The starting design was a 64-residue minibinder against a class II aldolase/adducin N-terminal domain-containing protein from Lachnospiraceae. All structures and binding effects described here were computed, not measured.

Target sequence: MHIRVFQERPDVNAVVHAHPMYATSFAIAGMGLTAKIMPEAVISLGEVPLTPYGTPSTMEIPDAISPYLQDYDSVLLANHGALSYAGTLLDAYHKMESVEFYARLLYQARMLGGAKEFSDEQVERLYEIRRQFGLPGKHPANKK

Starting design: PDFGNWSDEILVEARLDDFRAFLRNEMYPGQDPDAVIARYYRRGDLEIVRDEDGNEFAIWTYRR

Structure prediction before any mutation:
Amino acid sequence: MHIRVFQERPDVNAVVHAHPMYATSFAIAGMGLTAKIMPEAVISLGEVPLTPYGTPSTMEIPDAISPYLQDYDSVLLANHGALSYAGTLLDAYHKMESVEFYARLLYQARMLGGAKEFSDEQVERLYEIRRQFGLPGKHPANKK
Amino acid sequence: PDFGNWSDEILVEARLDDFRAFLRNEMYPGQDPDAVIARYYRRGDLEIVRDEDGNEFAIWTYRR
């Protein structure tokens, strides 16, 4: 299944798949992690889109992920879990930690009455910080 | 790294040399990563696959 990632992303050397509790809950709820609410998640991840459901152990999963591979380094898998990929296994592991941390904080902020999102100008400043750091991989800051 | 911190089961797929580096540097410093790989393989937790170009990948299931 994840051979597709290596084929379509030659810069990726590792893929991590897991069922972290908060991120998987968003995937089950049919929600991506797209609200821009904290600098660390915006800089490291940008956002985490929700990819369509695919039956486990079938080509449906790589087919569902394929359209996102050139724009994102992590995704939620609808009704299933999360996937991260990077140039090293350590970095892919850290992206998965970041995905779960983001999901947990977003859930908790919504339980307090909602998350206050950054303005477009604030997001653009964070994207500029990401570009200045020269961080590898795919990110909204680098789509322009 | 503690994979069990947020999931009971984690699937890893990595280019074999990167997986060796990860084992040597992050999980089991001071151990031979090929000995660790052989142990995972004997337990049924790891497979090694090769693509048509000869690239080798570890497919590793971590369970808490």

The binder's first strand paired with a target strand, with backbone hydrogen bonds from Leu11, Glu13 and Arg15 to target His17, Val15 and Asn13. Its N-terminal loop lay against target Tyr93, its first helix covered target Leu89 and Leu90, and its Phe57 met target Ile3 and Phe6. Each variant was compared with its parent sequence, the best design up to that point.

## Variant 1

E13Y/A14P replaced binder Glu13, which hydrogen-bonded to target His2, and Ala14, which touched target Ala14. The variant ranked far worse. Tyr13 lost the His2 hydrogen bonds, and proline may have strained the paired strand.

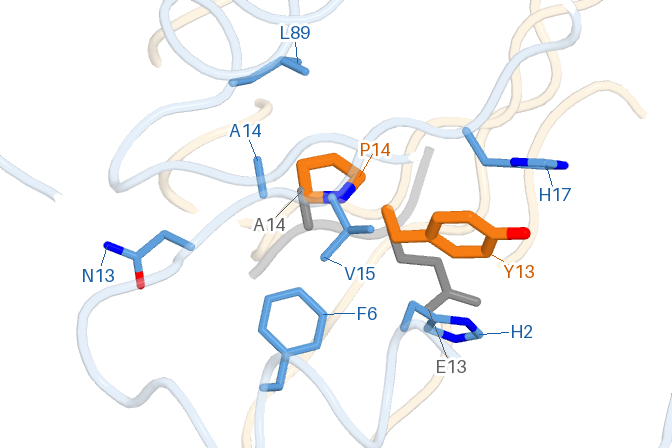
E13Y/A14P near target His2, Val15 and Leu89, with old side chains gray, new ones orange and target residues blue. Each close-up shows one of several predicted models, with close polar atoms joined by dashes; a bond that most other predictions lack is treated as absent in the text.

## Variant 2

L11S/A14Y/D18H/F22I altered two strand residues facing target His17 and Ala14, and two helix residues contacting target Leu89. The modelled interface deteriorated sharply. Strand pairing survived, but His18 lacked the hydrogen bond to the target's Leu89 backbone and Ile22 made no lasting contact, suggesting a loosened helix.

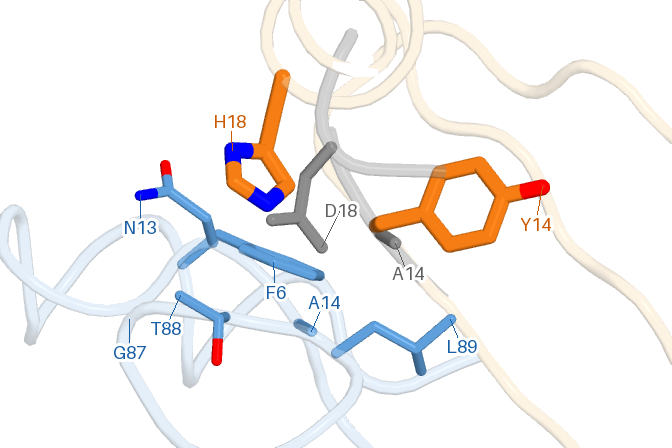
D18H and A14Y beside target Asn13, Ala14, Thr88 and Leu89.

## Variant 3

V12F enlarged a strand residue resting on target Leu89. It was predicted to strengthen binding and entered the parent sequence. Phe12 also reached target Val16 and Tyr93, probably burying more nonpolar surface between the target's strand and helix.

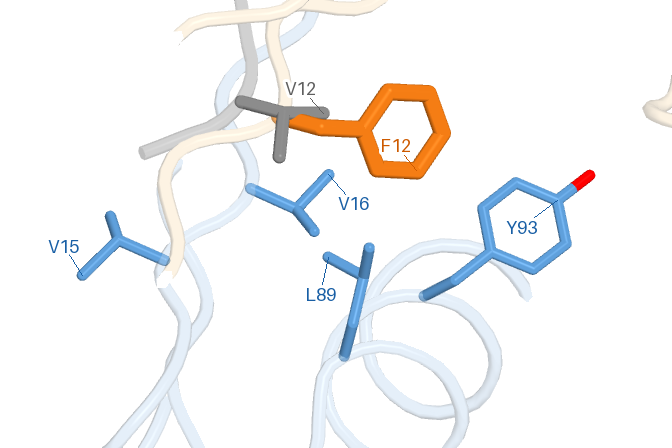
V12F among target Val16, Leu89 and Tyr93.

## Variant 4

F3W/E9Y/E26R/I59Y changed residues at target Tyr93, His19 (only grazed), Leu90 and Met1, respectively. This combination ranked worse. Tyr9 settled against His19 and the others kept their partners, but binder Arg15 left target Phe6. No single mutation could be blamed.

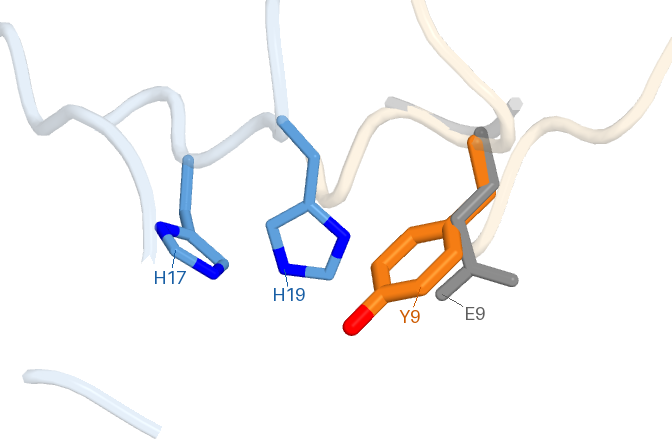
E9Y beside target His17 and His19.

## Variant 5

In D8T/R15S, the original Asp8 hydrogen-bonded to target His19, while Arg15 engaged target Phe6 and Asn13. The pair was predicted to weaken binding greatly. Thr8 disengaged, and Ser15 kept only its backbone pairing, probably being too short to replace arginine's side-chain contacts.

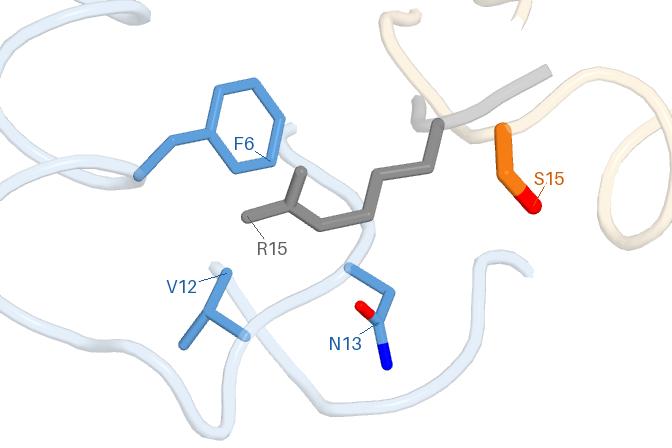
R15S near target Phe6, Val12 and Asn13.

## Variant 6

F3L/W6Y/E13L/F22M replaced two loop aromatics on target Tyr93, the glutamate at target His2 and a phenylalanine on target Leu89 and Leu90. It ranked far worse. Tyr6 hydrogen-bonded to target Arg104 but lacked tryptophan's packing. Leu13 could not hydrogen-bond to His2, plausibly a major cost.

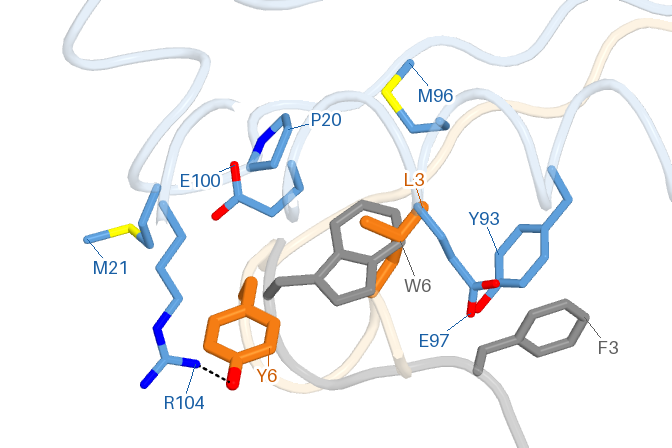
W6Y and F3L near target Tyr93, Met96, Glu97 and Arg104.

## Variant 7

F3W/I10W enlarged binder Phe3, on target Tyr93, and Ile10, which only brushed the surface around target Ala18. The changes were expected to hurt considerably. Trp10 reached target Val16, Ala18, Tyr93 and Met96, but Trp3 nearly lost Tyr93 and binder Trp6 left Ala18, suggesting crowding.

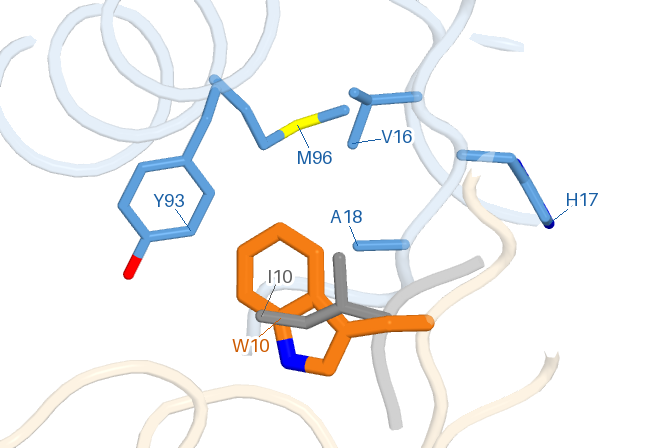
I10W among target Val16, Ala18, Tyr93 and Met96.

## Variant 8

G4S/I10V/L11V/E26Q altered a glycine whose backbone hydrogen-bonded to target Tyr93, and residues at target Ala18, His17 and Leu90. The modelled interface deteriorated. Both valines and Gln26 touched those neighbours, whereas Ser4 lost the hydrogen bond. A shifted loop or the loss of Glu26's charge may have contributed.

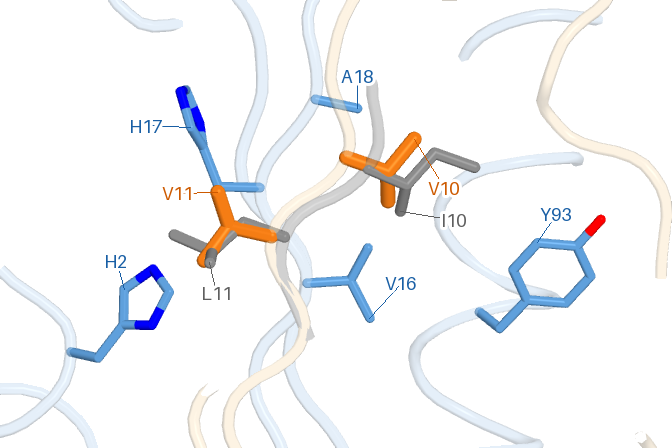
L11V and I10V along target Val16, His17 and Ala18.

## Variant 9

G4S/W6F changed the same glycine and binder Trp6, which spanned target Ala18, Pro20 and the Tyr93 helix. The pair was predicted to be harmless, ranking about level, and was not carried forward. Phe6 preserved most of the packing, suggesting that neither tryptophan nor the glycine's hydrogen bond was essential.

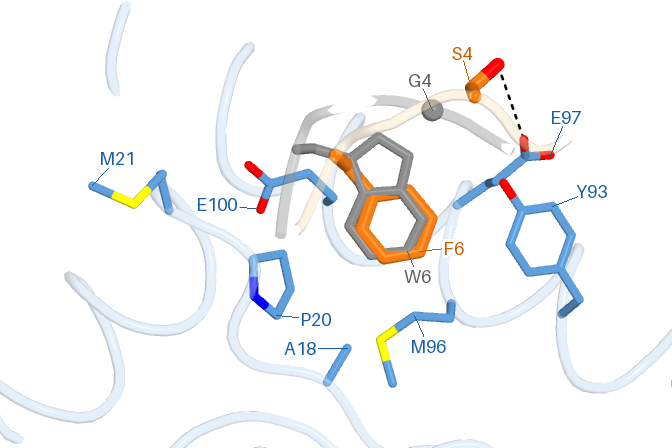
W6F and G4S near target Pro20, Tyr93, Met96 and Glu97.

## Variant 10

D8S/F57H replaced the aspartate bonded to target His19 and the phenylalanine against target Met1 and Phe6. Predicted binding weakened markedly. Ser8 lost its partner and His57 retained only Phe6. The more polar ring probably suited this hydrophobic patch poorly, although its effect was not isolated.

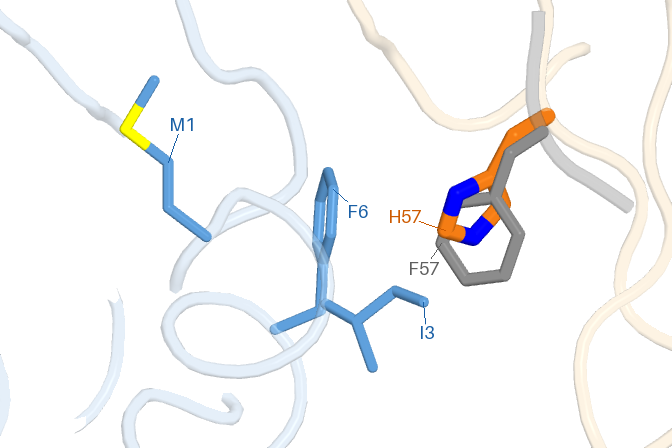
F57H beside target Met1, Ile3 and Phe6.

## Variant 11

I10V/L11V/E13W/F19I changed residues at target Ala18, His17, His2 and Leu89, respectively. It ranked worse than the parent sequence. Trp13 lay against target His2, Ile3 and Phe6, but this packing may not have repaid the lost His2 hydrogen bonds.

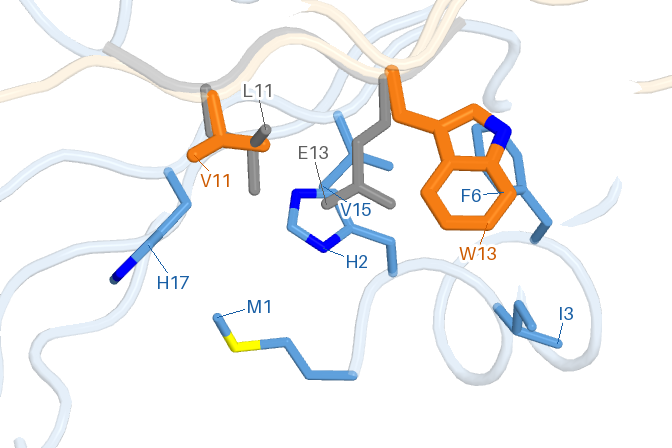
E13W and L11V near target His2, Ile3, Phe6 and His17.

## Variant 12

E13S/F22I shortened binder Glu13, at target Met1, His2 and Phe6, and Phe22, across target Leu89 and Leu90. The pair was predicted to be very harmful. Ser13 still hydrogen-bonded to His2 but not to its backbone, and Ile22 missed Leu90. Both apparently lacked reach.

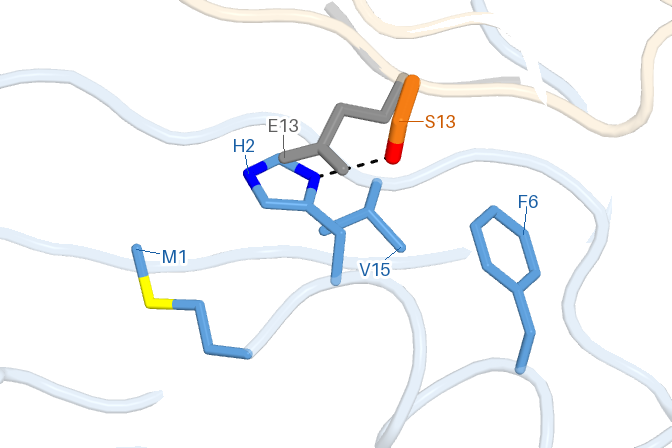
E13S beside target Met1, His2, Phe6 and Val15.

## Variant 13

W6L/D8T replaced the tryptophan on target Pro20 and the Tyr93 helix, and the aspartate bonded to target His19. The modelled interface improved, and both mutations joined V12F in the parent sequence. Leu6 kept target Pro20, Tyr93, Met96 and Glu100, while Thr8 had no stable partner. Contacts were mostly lost and did not explain the gain. Tolerance of D8T here pointed to R15S as the likelier problem in variant 5.

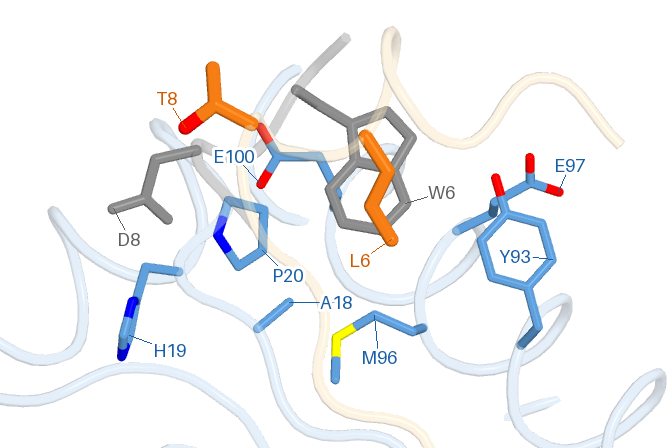
W6L/D8T near target His19, Pro20, Tyr93 and Met96.

## Variant 14

Y41R changed a residue in the binder's second helix that had no persistent target contact. The ranking was essentially unchanged, and the parent sequence was kept. Arg41 likewise stayed clear of the target, the likely reason for its neutrality.

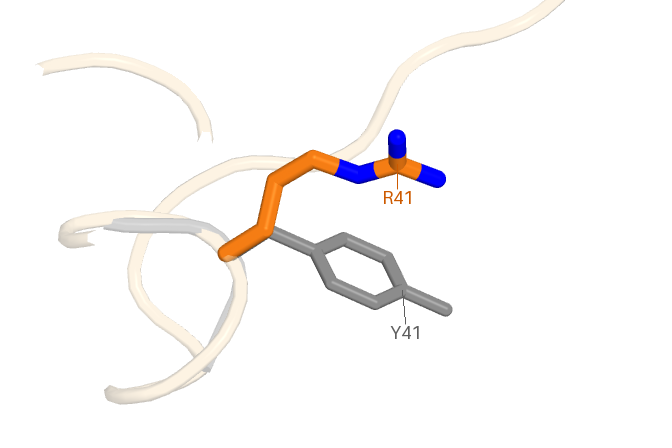
Y41R, with no target residue near enough to be drawn.

## Variant 15

E26K reversed the charge of a helix residue lying on target Leu90. It was expected to hurt binding. Lys26 still touched Leu90, so local packing offered no explanation; less favorable electrostatics was one possibility.

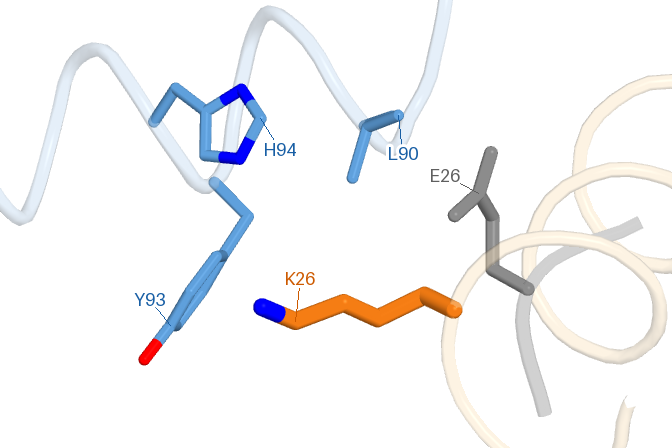
E26K near target Leu90, Tyr93 and His94.

## Variant 16

F3W/F12L/E13D/F22Q replaced three phenylalanines along the target helix bearing Leu89 and Tyr93, and the glutamate bonded to target His2. The variant ranked far worse. Leu12 lost Tyr93, and Gln22 left Leu89 while hydrogen-bonding to the target's Leu90 backbone. Asp13 kept the charge but lost the His2 hydrogen bonds, suggesting that length mattered.

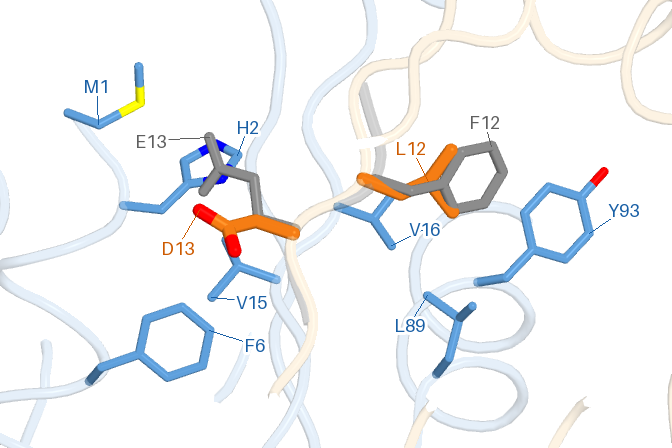
E13D and F12L near target His2, Phe6, Val16, Leu89 and Tyr93.

## Variant 17

T8D/I10V/F12V/D18N changed the unengaged binder Thr8, Ile10 on target Ala18, Phe12 on target Val16, Leu89 and Tyr93, and Asp18 on target Asn13. The set was predicted to strengthen binding and was retained. Asp8 remained unengaged, Val10 kept Ala18 and Val12 touched only Leu89. Asn18 added target Thr88 and hydrogen-bonded to the backbone of target Gly87 and Leu89. Its amide can both donate and accept hydrogen bonds, which may have suited this helix start, though no variant isolated D18N.

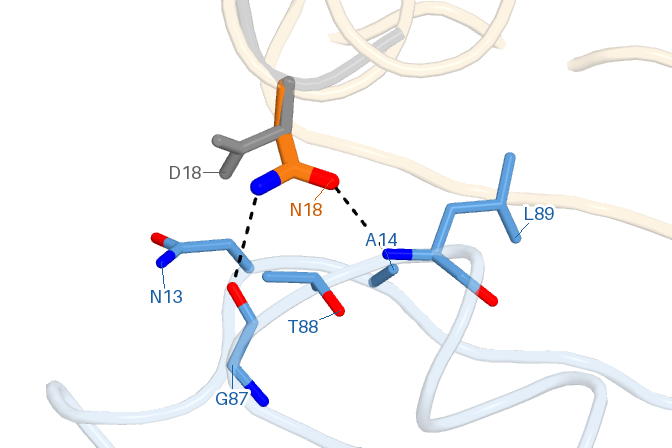
D18N beside target Asn13, Gly87, Thr88 and Leu89.

## Final design and interface preferences

Variant 17 was the best overall, ranking far better than the start, with a confidently predicted interface. Because positions 8 and 12 had reverted, its net mutations were W6L/I10V/D18N.

Final design: PDFGNLSDEVLVEARLDNFRAFLRNEMYPGQDPDAVIARYYRRGDLEIVRDEDGNEFAIWTYRR

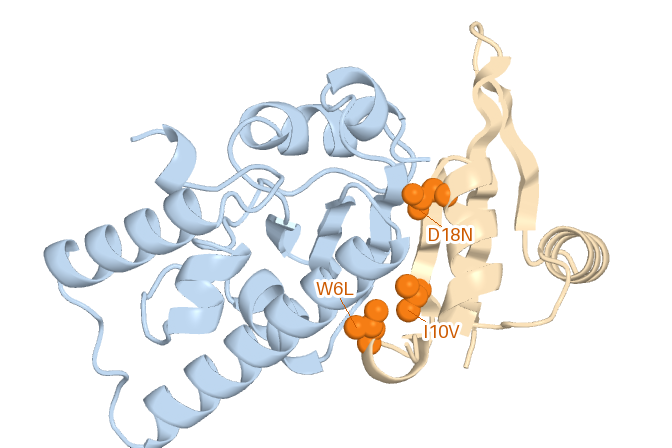
The final complex, with the target pale blue, the binder pale orange and side chains differing from the start as orange spheres.

The predictions favored a binder strand paired with target Asn13, Val15 and His17, carrying glutamate at 13 for target His2, alanine at 14, and arginine at 15 for target Phe6 and Asn13. Around it, the best designs kept binder Phe19 and Phe22 on the target's Leu89–Leu90 patch, Phe3 on target Tyr93, and Phe57 on the target's N-terminal hydrophobic residues. Modest nonpolar side chains sufficed at binder positions 6, 10 and 12, although phenylalanine at 12 helped when tested alone. The top design placed asparagine at 18 against the target backbone, and glutamate outranked lysine at 26.

The predictions disfavored variants that replaced binder Glu13, shortened Arg15, exchanged Phe22 or Phe57 for smaller or more polar residues, or crowded tryptophans around target Tyr93. Most of these mutations came in combination, so their individual costs remained inferences.